# Fitting an antibody Fv to glutaredoxin

A tryptophan in a loop of glutaredoxin is the landmark of this site, with a partly hydrophobic strand and acidic helix residues nearby.

The target sequence is: MTEQARDTEALIRDQIAKHPVLLYMKGTPQFPQCGFSARAVEALSQIGRPFAYVNILENPDIRATLPKIANWPTFPQLWVNGELIGGSDIMLEMFQNGELKPLVEQYSAAPEA

The starting Fv is: VH: QVQLQESGPGLVKPSETLSLTCTVSGFPISDNVWHWVRQAPGKGLEWLGVIAGEGEAIYNTPFTSRLTISVDTSKNQFSLKLSSVTAADTAVYYCARLGAFSKFHWGQGTLVTVSS VL: EIVLTQSPDFQSVTPKEKVTITCRASQSIDRYLHWYQQKPDQSPKLLIKHASTLASGIPSRFSGSGSGTDFTLTINSLEAEDAATYYCQQQYSLPITFGQGTKLEIK

Computed backbone of the complex, before any changes:
């Protein structure tokens, strides 16, 4: 093995800083790989604003490292403006209470129509 | 809305196991992460660990050999067992949920005294 | 482990005066520093998140500043109900750690 391992903590902190709305999930938004990730994507997609994602099943180093950074041992995880919002049930609660949409809209512009 | 209530014996003998339960109401325990924090009398706050509702736990390093946090989804409870206690483990123990915007939702706290 | 050191440990203050409490981290924690207020026999209450963002329901006389390693909590025009112990807390990485506390009393 001749390649250096990437600095996973630095990568995660860079992803969180660069992407205003970022979802760490199992699978992809088109093909979620667990029910919690599917619910998270459904809530975000209904808001209609762009978001970035990371499939932690294809990134096992991120899957192992992010819980220690986030103080959150499970997935999915929604990050907005560098702040952990929570997992699928917090996202759903905020969506149902009308809190998630304005938060996402504050940091993610509407797609050009 | 979400309520957390600590329960367990207020007095534990040295060398025995301290056992506490946090009962969660208003929110399913399986869908969140749950913390234990303690505060010795007249001292600051000390984070003990976190558990996900599906059972994954992370413990503060000094406690890894003595501390177990567990979840009982059927009772909507999570619990703490701290083995081999000494007087240094006398504290108010808080259970807490980490909510949106990095806000902890704390239980009332329960004093546990370690004494002969 | 990230150590948080508060200053001062104790302060006795006249009502209506300005209070400043500092917190220094043993390494950079970016903006991931929170301030809590704790009154006797109560659980901690969040005042400021991410160094400078006022928590919901907290009076505007509370403010926070700083990033990296040096952080400040300010109470403008102290009120009697502000007598409490104040803690900084980092949420940059596990383990979560707290400062040792600053006890604030009213003269």
């Amino acid at each position: 093995m001749t390649e250096q391992a990437r600095d996973t903590e630095a990568l995660i902190r860079d992803q969180i800083a660069k992407h205003p709305v970022l979802l760490y999930m199992k699978g992809t938004p088109q093909f979620p790989q667990c029910g919690f990730s599917a619910r998270a994507v459904e809530a975000l997609s209904q808001i209609g604003r762009p978001f970035a994602y990371v499939n932690i099943l294809e990134n096992p180093d991120i899957r192992a490292t992010l819980p220690k950074i986030a103080n959150w041992p499970t997935f999915p995880q929604l990050w907005v403006n560098g702040e952990l919002i929570g997992g699928s049930d917090i996202m759903l609660e905020m969506f149902q209470n009308g809190e998630l949409k304005p938060l996402v809209e504050q940091y993610s512009a509407a797609p050009e129509a | 809305q979400v309520q957390l209530q600590e329960s367990g014996p207020g007095l534990v003998k040295p060398s025995e196991t301290l056992s506490l339960t946090c009962t969660v109401s208003g929110f399913p325990i399986s869908d969140n992460v749950w913390h234990w924090v303690r505060q010795a009398p007249g001292k600051g706050l000390e984070w003990l660990g976190v558990i996900a509702g599906e059972g994954e736990a992370i413990y503060n390093t000094p406690f890894t050999s003595r501390l177990t946090i567990s979840v009982d989804t059927s009772k909507n409870q999570f619990s703490l067992k701290l083995s081999s206690v000494t007087a240094a483990d006398t504290a108010v123990y808080y259970c807490a949920r980490l909510g949106a915007f990095s806000k902890f939702h704390w239980g009332q706290g329960t004093l546990v005294t370690v004494s002969s | 482990e990230i150590v948080l050191t508060q200053s001062p440990d104790f302060q006795s203050v006249t009502p209506k005066e300005k209070v400043t409490i500092t917190c220094r981290a043993s390494q950079s924690i970016d903006r991931y520093l929170h301030w809590y207020q704790q009154k006797p026999d109560q659980s901690p209450k969040l005042l400021i998140k991410h160094a400078s963002t006022l928590a919901s329901g907290i009076p505007s006389r509370f403010s926070g500043s700083g990033s990296g390693t040096d952080f400040t909590l300010t109470i403008n025009s102290l009120e009697a109900e502000d007598a409490a112990t104040y803690y900084c807390q980092q949420q940059y990485s596990l383990p979560i750690t707290f400062g040792q506390g600053t006890k604030l009393e009213i003269k």

Binder residues carry VH or VL, all others belong to the target, and numbering is sequential along each chain. Every structure here is a computed estimate, as is every gain, loss or tie, and nothing is measured.

At the start, VH V33 and VH L98 rest against that tryptophan, W72. VH F101 covers E83, I85, M94 and L103, while the VL CDR3 meets R13, K68 and N71. Each step edits the parent sequence, meaning the best design so far.

## The I85 patch and the tryptophan loop

Step 1, VH A100->P, is expected to make little difference. Proline settles against I90 and M94, which alanine only grazes. VH N32 also reaches I90, and VH R97 forms a salt bridge with E93. These extra contacts bring no clear benefit, so alanine stays.

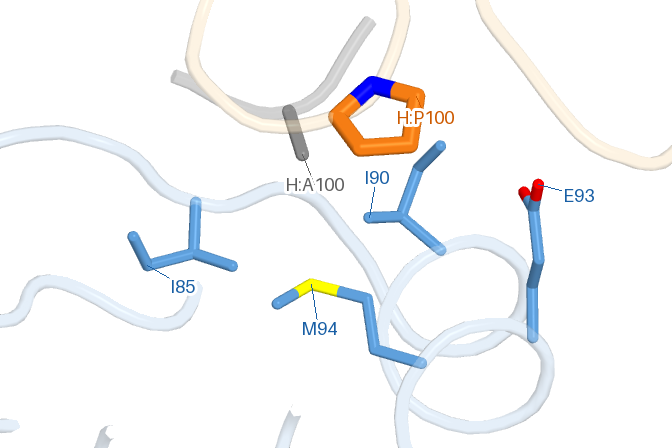
VH A100->P with I85, I90, E93 and M94, showing the old side chain in gray, the new one in orange and target residues in blue. Only one of the repeated predictions is pictured each time, with dashes for its possible hydrogen bonds; a bond that most other predictions lack is treated as absent in the text.

Step 2, VH V50->Y, is expected to hurt badly. Valine sits at the edge of contact with N71 and P73, and with tyrosine the complex cannot be modelled reliably. There may be too little room for a ring, and the edit is dropped.

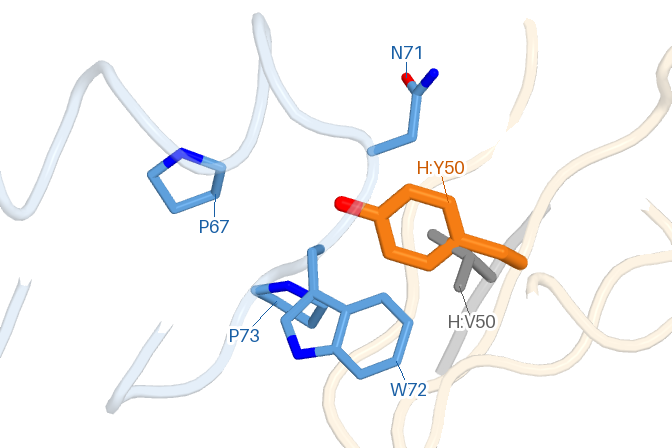
VH V50->Y beside target residues P67, N71, W72 and P73.

In step 3, VH F101->R comes out about neutral. Arginine keeps the contacts with E83, I85 and L103, adding a salt bridge to E83 and a backbone hydrogen bond with I85, but it loses M94. The polar gains may simply offset poorer hydrophobic packing. Phenylalanine remains.

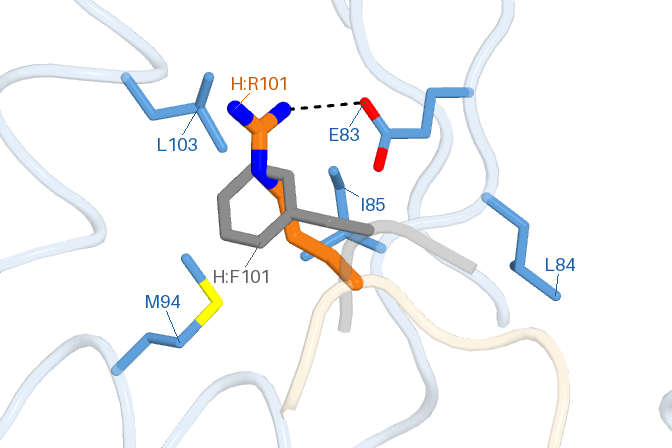
VH F101->R among target residues E83, L84, I85, M94 and L103.

## The charged helices and N71

Step 4 tries VL S93->D, which is expected to hurt a great deal. Serine lightly brushes R13, K68, I69 and N71. The aspartate variant has no trustworthy pose, so contacts cannot explain the result, and it is discarded.

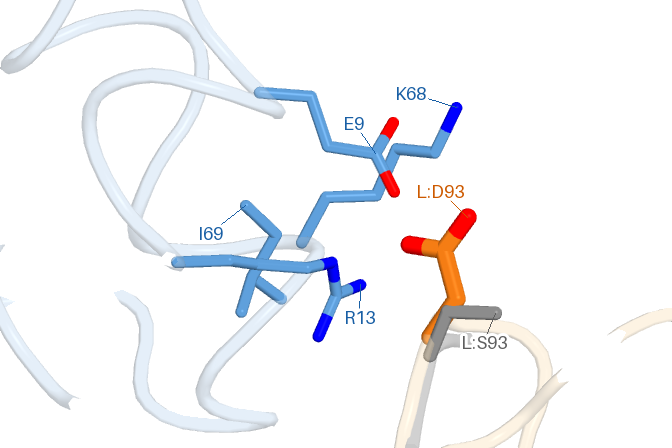
VL S93->D near target residues E9, R13, K68 and I69.

Step 5 combines VH D31->G/VL Q91->K, and the pair is expected to help. The aspartate presses against D89, acid against acid, whereas glycine hardly reaches it. VL K91, like the glutamine, only skims I69 and N71. Relief of charge repulsion is a plausible reason, although neither edit is tested alone. Both enter the parent sequence.

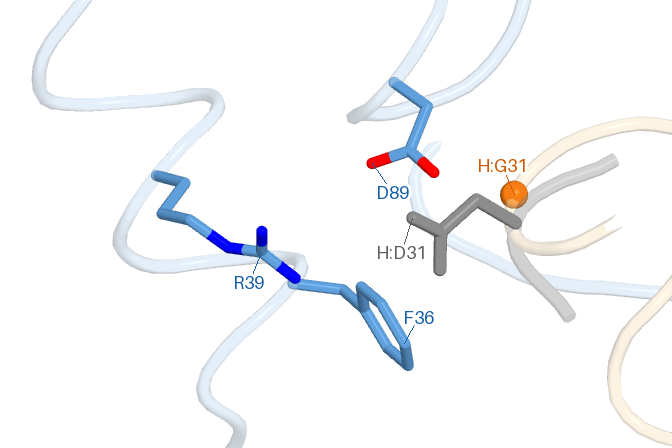
VH D31->G with target residues F36, R39 and D89.

Step 6, VL I96->L, is expected to neither help nor hurt. Either isomer lies against N71, and a new contact between VH A100 and M94 makes no evident difference. Isoleucine is retained.

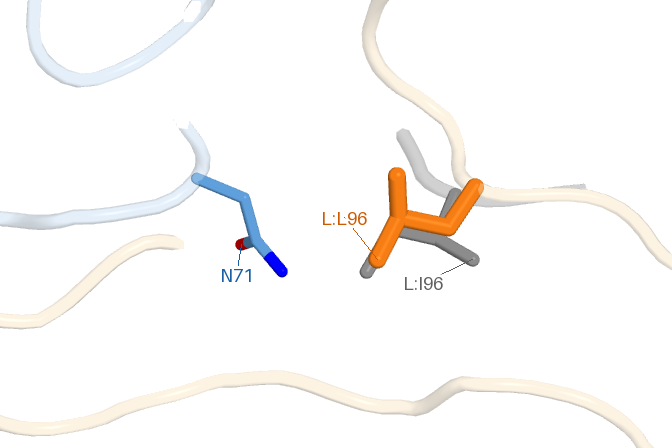
VL I96->L next to target residue N71.

## Around W72 and T74

In step 7, VH L98->S is expected to help. Leucine touches N71 and W72, while serine keeps only W72. VH F101 gains a backbone hydrogen bond with I85, and VL R31 loses its bond to the N81 backbone. The smaller residue may let the VH CDR3 sit better against the strand. Serine is carried forward.

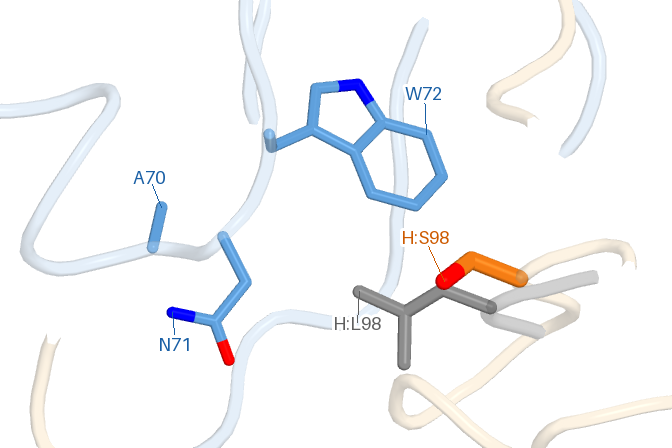
VH L98->S beside target residues A70, N71 and W72.

Step 8, VH S98->L/VH S102->P, is expected to hurt severely. The serines contact W72 and, faintly, L84, but neither replacement holds a steady contact. VH V50 leaves P73, VH A52 leaves T74 and VH R97 loses its salt bridge to E93, although VL R31 regains N81. Proline might distort the loop, but its effect cannot be separated from the return of leucine. Neither is kept.

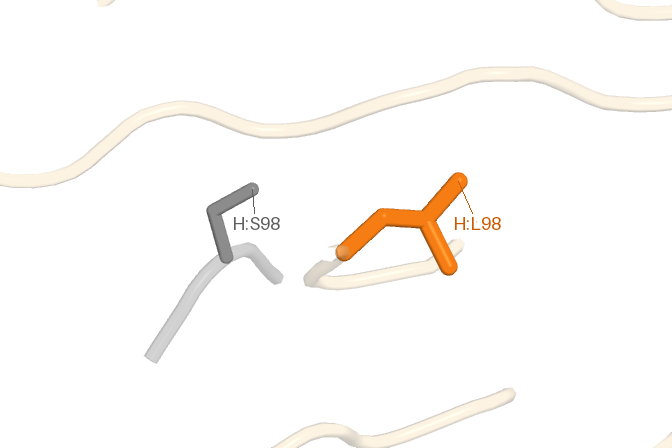
VH S98->L, with the old binder laid onto the new pose and no target residue close enough to draw.

For step 9, VH E56->D, the prediction is essentially unchanged. Glutamate rests on T74, and the shorter aspartate only just reaches P73 and T74, which suggests this contact matters little. The parent sequence stands.

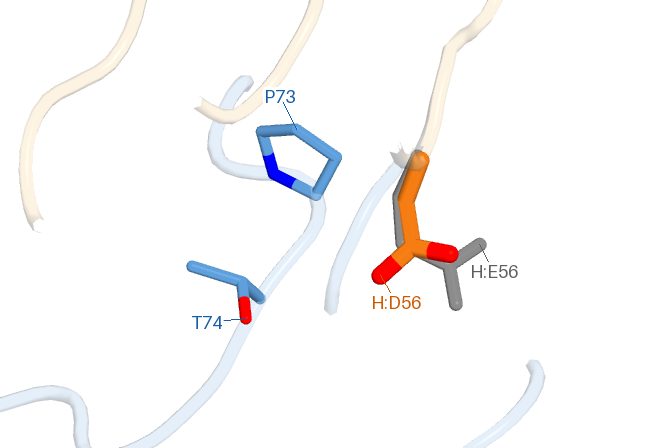
VH E56->D near target residues P73 and T74.

## From the E9 helix across the loop to E83

Step 10 repeats VL S93->D on the current parent sequence, and again it is expected to hurt badly. This time there is a pose to inspect: in place of serine's light contacts, aspartate sits close to E9. Repulsion between the acids is the likely cost, and serine stays.

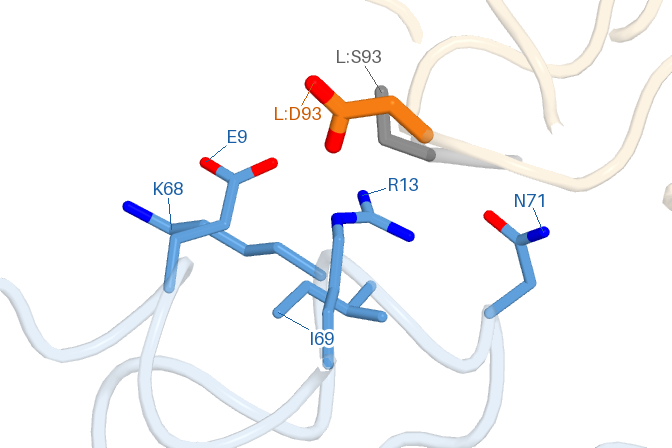
VL S93->D with target residues E9, R13, K68, I69 and N71.

Step 11, VH V33->T, is expected to hurt. Both side chains lie on W72 and P73, and VH F101 even gains a backbone hydrogen bond with L84. Threonine swaps a methyl for a hydroxyl, which probably suits these largely nonpolar rings less well. Valine is kept.

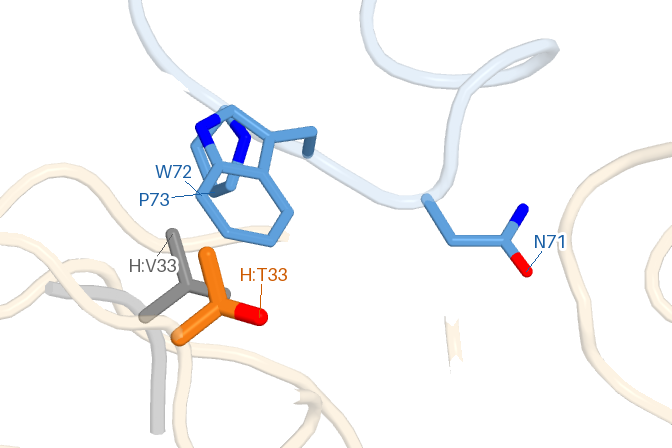
VH V33->T beside target residues N71, W72 and P73.

Step 12 brings VL K91->Y, an edit expected to help. Lysine merely leans on N71, whereas tyrosine hydrogen bonds to N71 through its backbone and to E83 through its side chain. VH A100 now meets I85, and the backbone bond of VH F101 shifts from I85 to L84. Tyrosine seems to have the reach to link the target's loop and strand, and it joins the parent sequence.

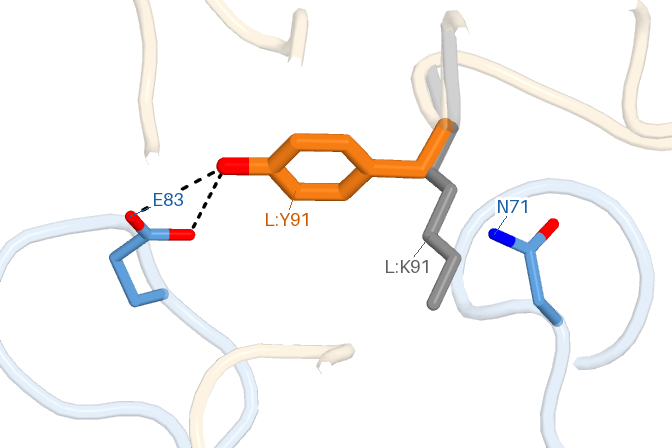
VL K91->Y with target residues N71 and E83.

## The flanks of the site

Step 13, VH R97->Q/VL Y32->T, is expected to hurt greatly. Arginine's salt bridge to E93 disappears, as do tyrosine's packing against G82 and its hydrogen bond to that backbone. Neither new residue finds a stable partner. Either loss could dominate, and both edits are dropped.

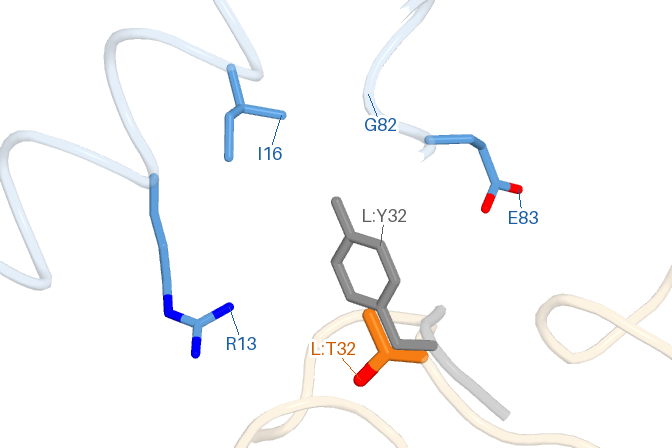
VL Y32->T near target residues R13, I16, G82 and E83.

In step 14, VL S93->Y is expected to help. Where serine makes only glancing contact, the ring lies against E9, K68 and I69. Hydrogen bonds are lost from the VL Y91 and VL L94 backbones to N71, and from the VL Y92 side chain to R13. Covering this surface without adding negative charge apparently outweighs those losses, and the edit is adopted.

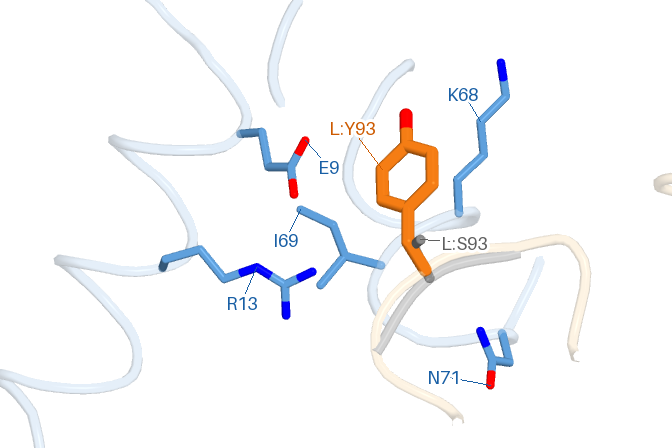
VL S93->Y among target residues E9, R13, K68, I69 and N71.

Step 15, VH G31->K/VH E54->Y, is expected to hurt substantially. Glycine scarcely meets F36 and D89, while lysine contacts D89 and forms a salt bridge with E93. Tyrosine keeps glutamate's contact with F36 and adds a hydrogen bond to D89. Despite further gains elsewhere, VH F27 loses E93, VH N32 loses its bond to D89 and VH V50 loses P73. The larger side chains may displace better interactions, though neither can be blamed alone. Both are rejected.

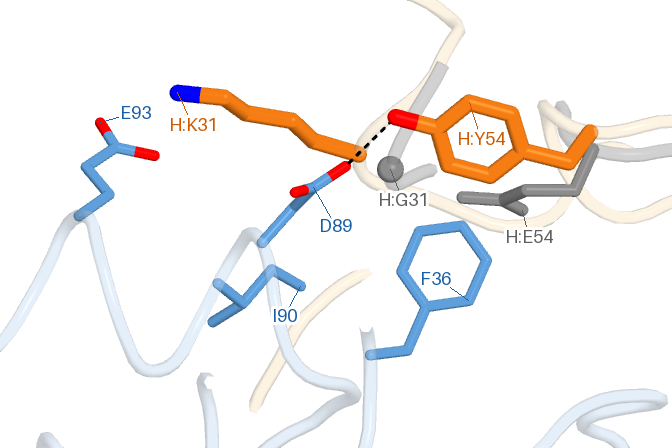
VH G31->K/VH E54->Y with target residues F36, D89, I90 and E93, the old binder laid onto the new pose.

## The whole interface

The best design comes from step 14 and is predicted to be far better than the start. It carries VH D31->G/VH L98->S/VL Q91->Y/VL S93->Y.

Its sequence is: VH: QVQLQESGPGLVKPSETLSLTCTVSGFPISGNVWHWVRQAPGKGLEWLGVIAGEGEAIYNTPFTSRLTISVDTSKNQFSLKLSSVTAADTAVYYCARSGAFSKFHWGQGTLVTVSS VL: EIVLTQSPDFQSVTPKEKVTITCRASQSIDRYLHWYQQKPDQSPKLLIKHASTLASGIPSRFSGSGSGTDFTLTINSLEAEDAATYYCQQYYYLPITFGQGTKLEIK

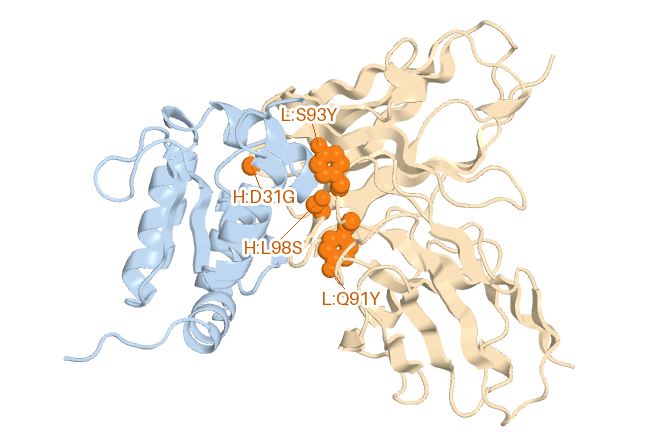
The final complex, with the target in pale blue, the binder in pale orange and side chains that differ from the start as orange spheres.

Around W72 and P73, the predictions favor compact residues: nonpolar valines at VH 33 and VH 50, and serine at VH 98. Along the strand from E83 to I85, they favor tyrosine at VL 91 and accept either phenylalanine or arginine at VH 101. The surface formed by E9, K68 and I69 prefers tyrosine at VL 93.

On the evidence of paired edits, the predictions also favor glycine at VH 31 beside D89, and keeping VH R97 on E93 and VL Y32 on G82. They argue against an acid facing E9 and probably D89, threonine at VH 33 and a bulky ring at VH 50. Proline at VH 102 is suspect, as is enlarging VH 31 and VH 54 together, however attractive their new contacts look.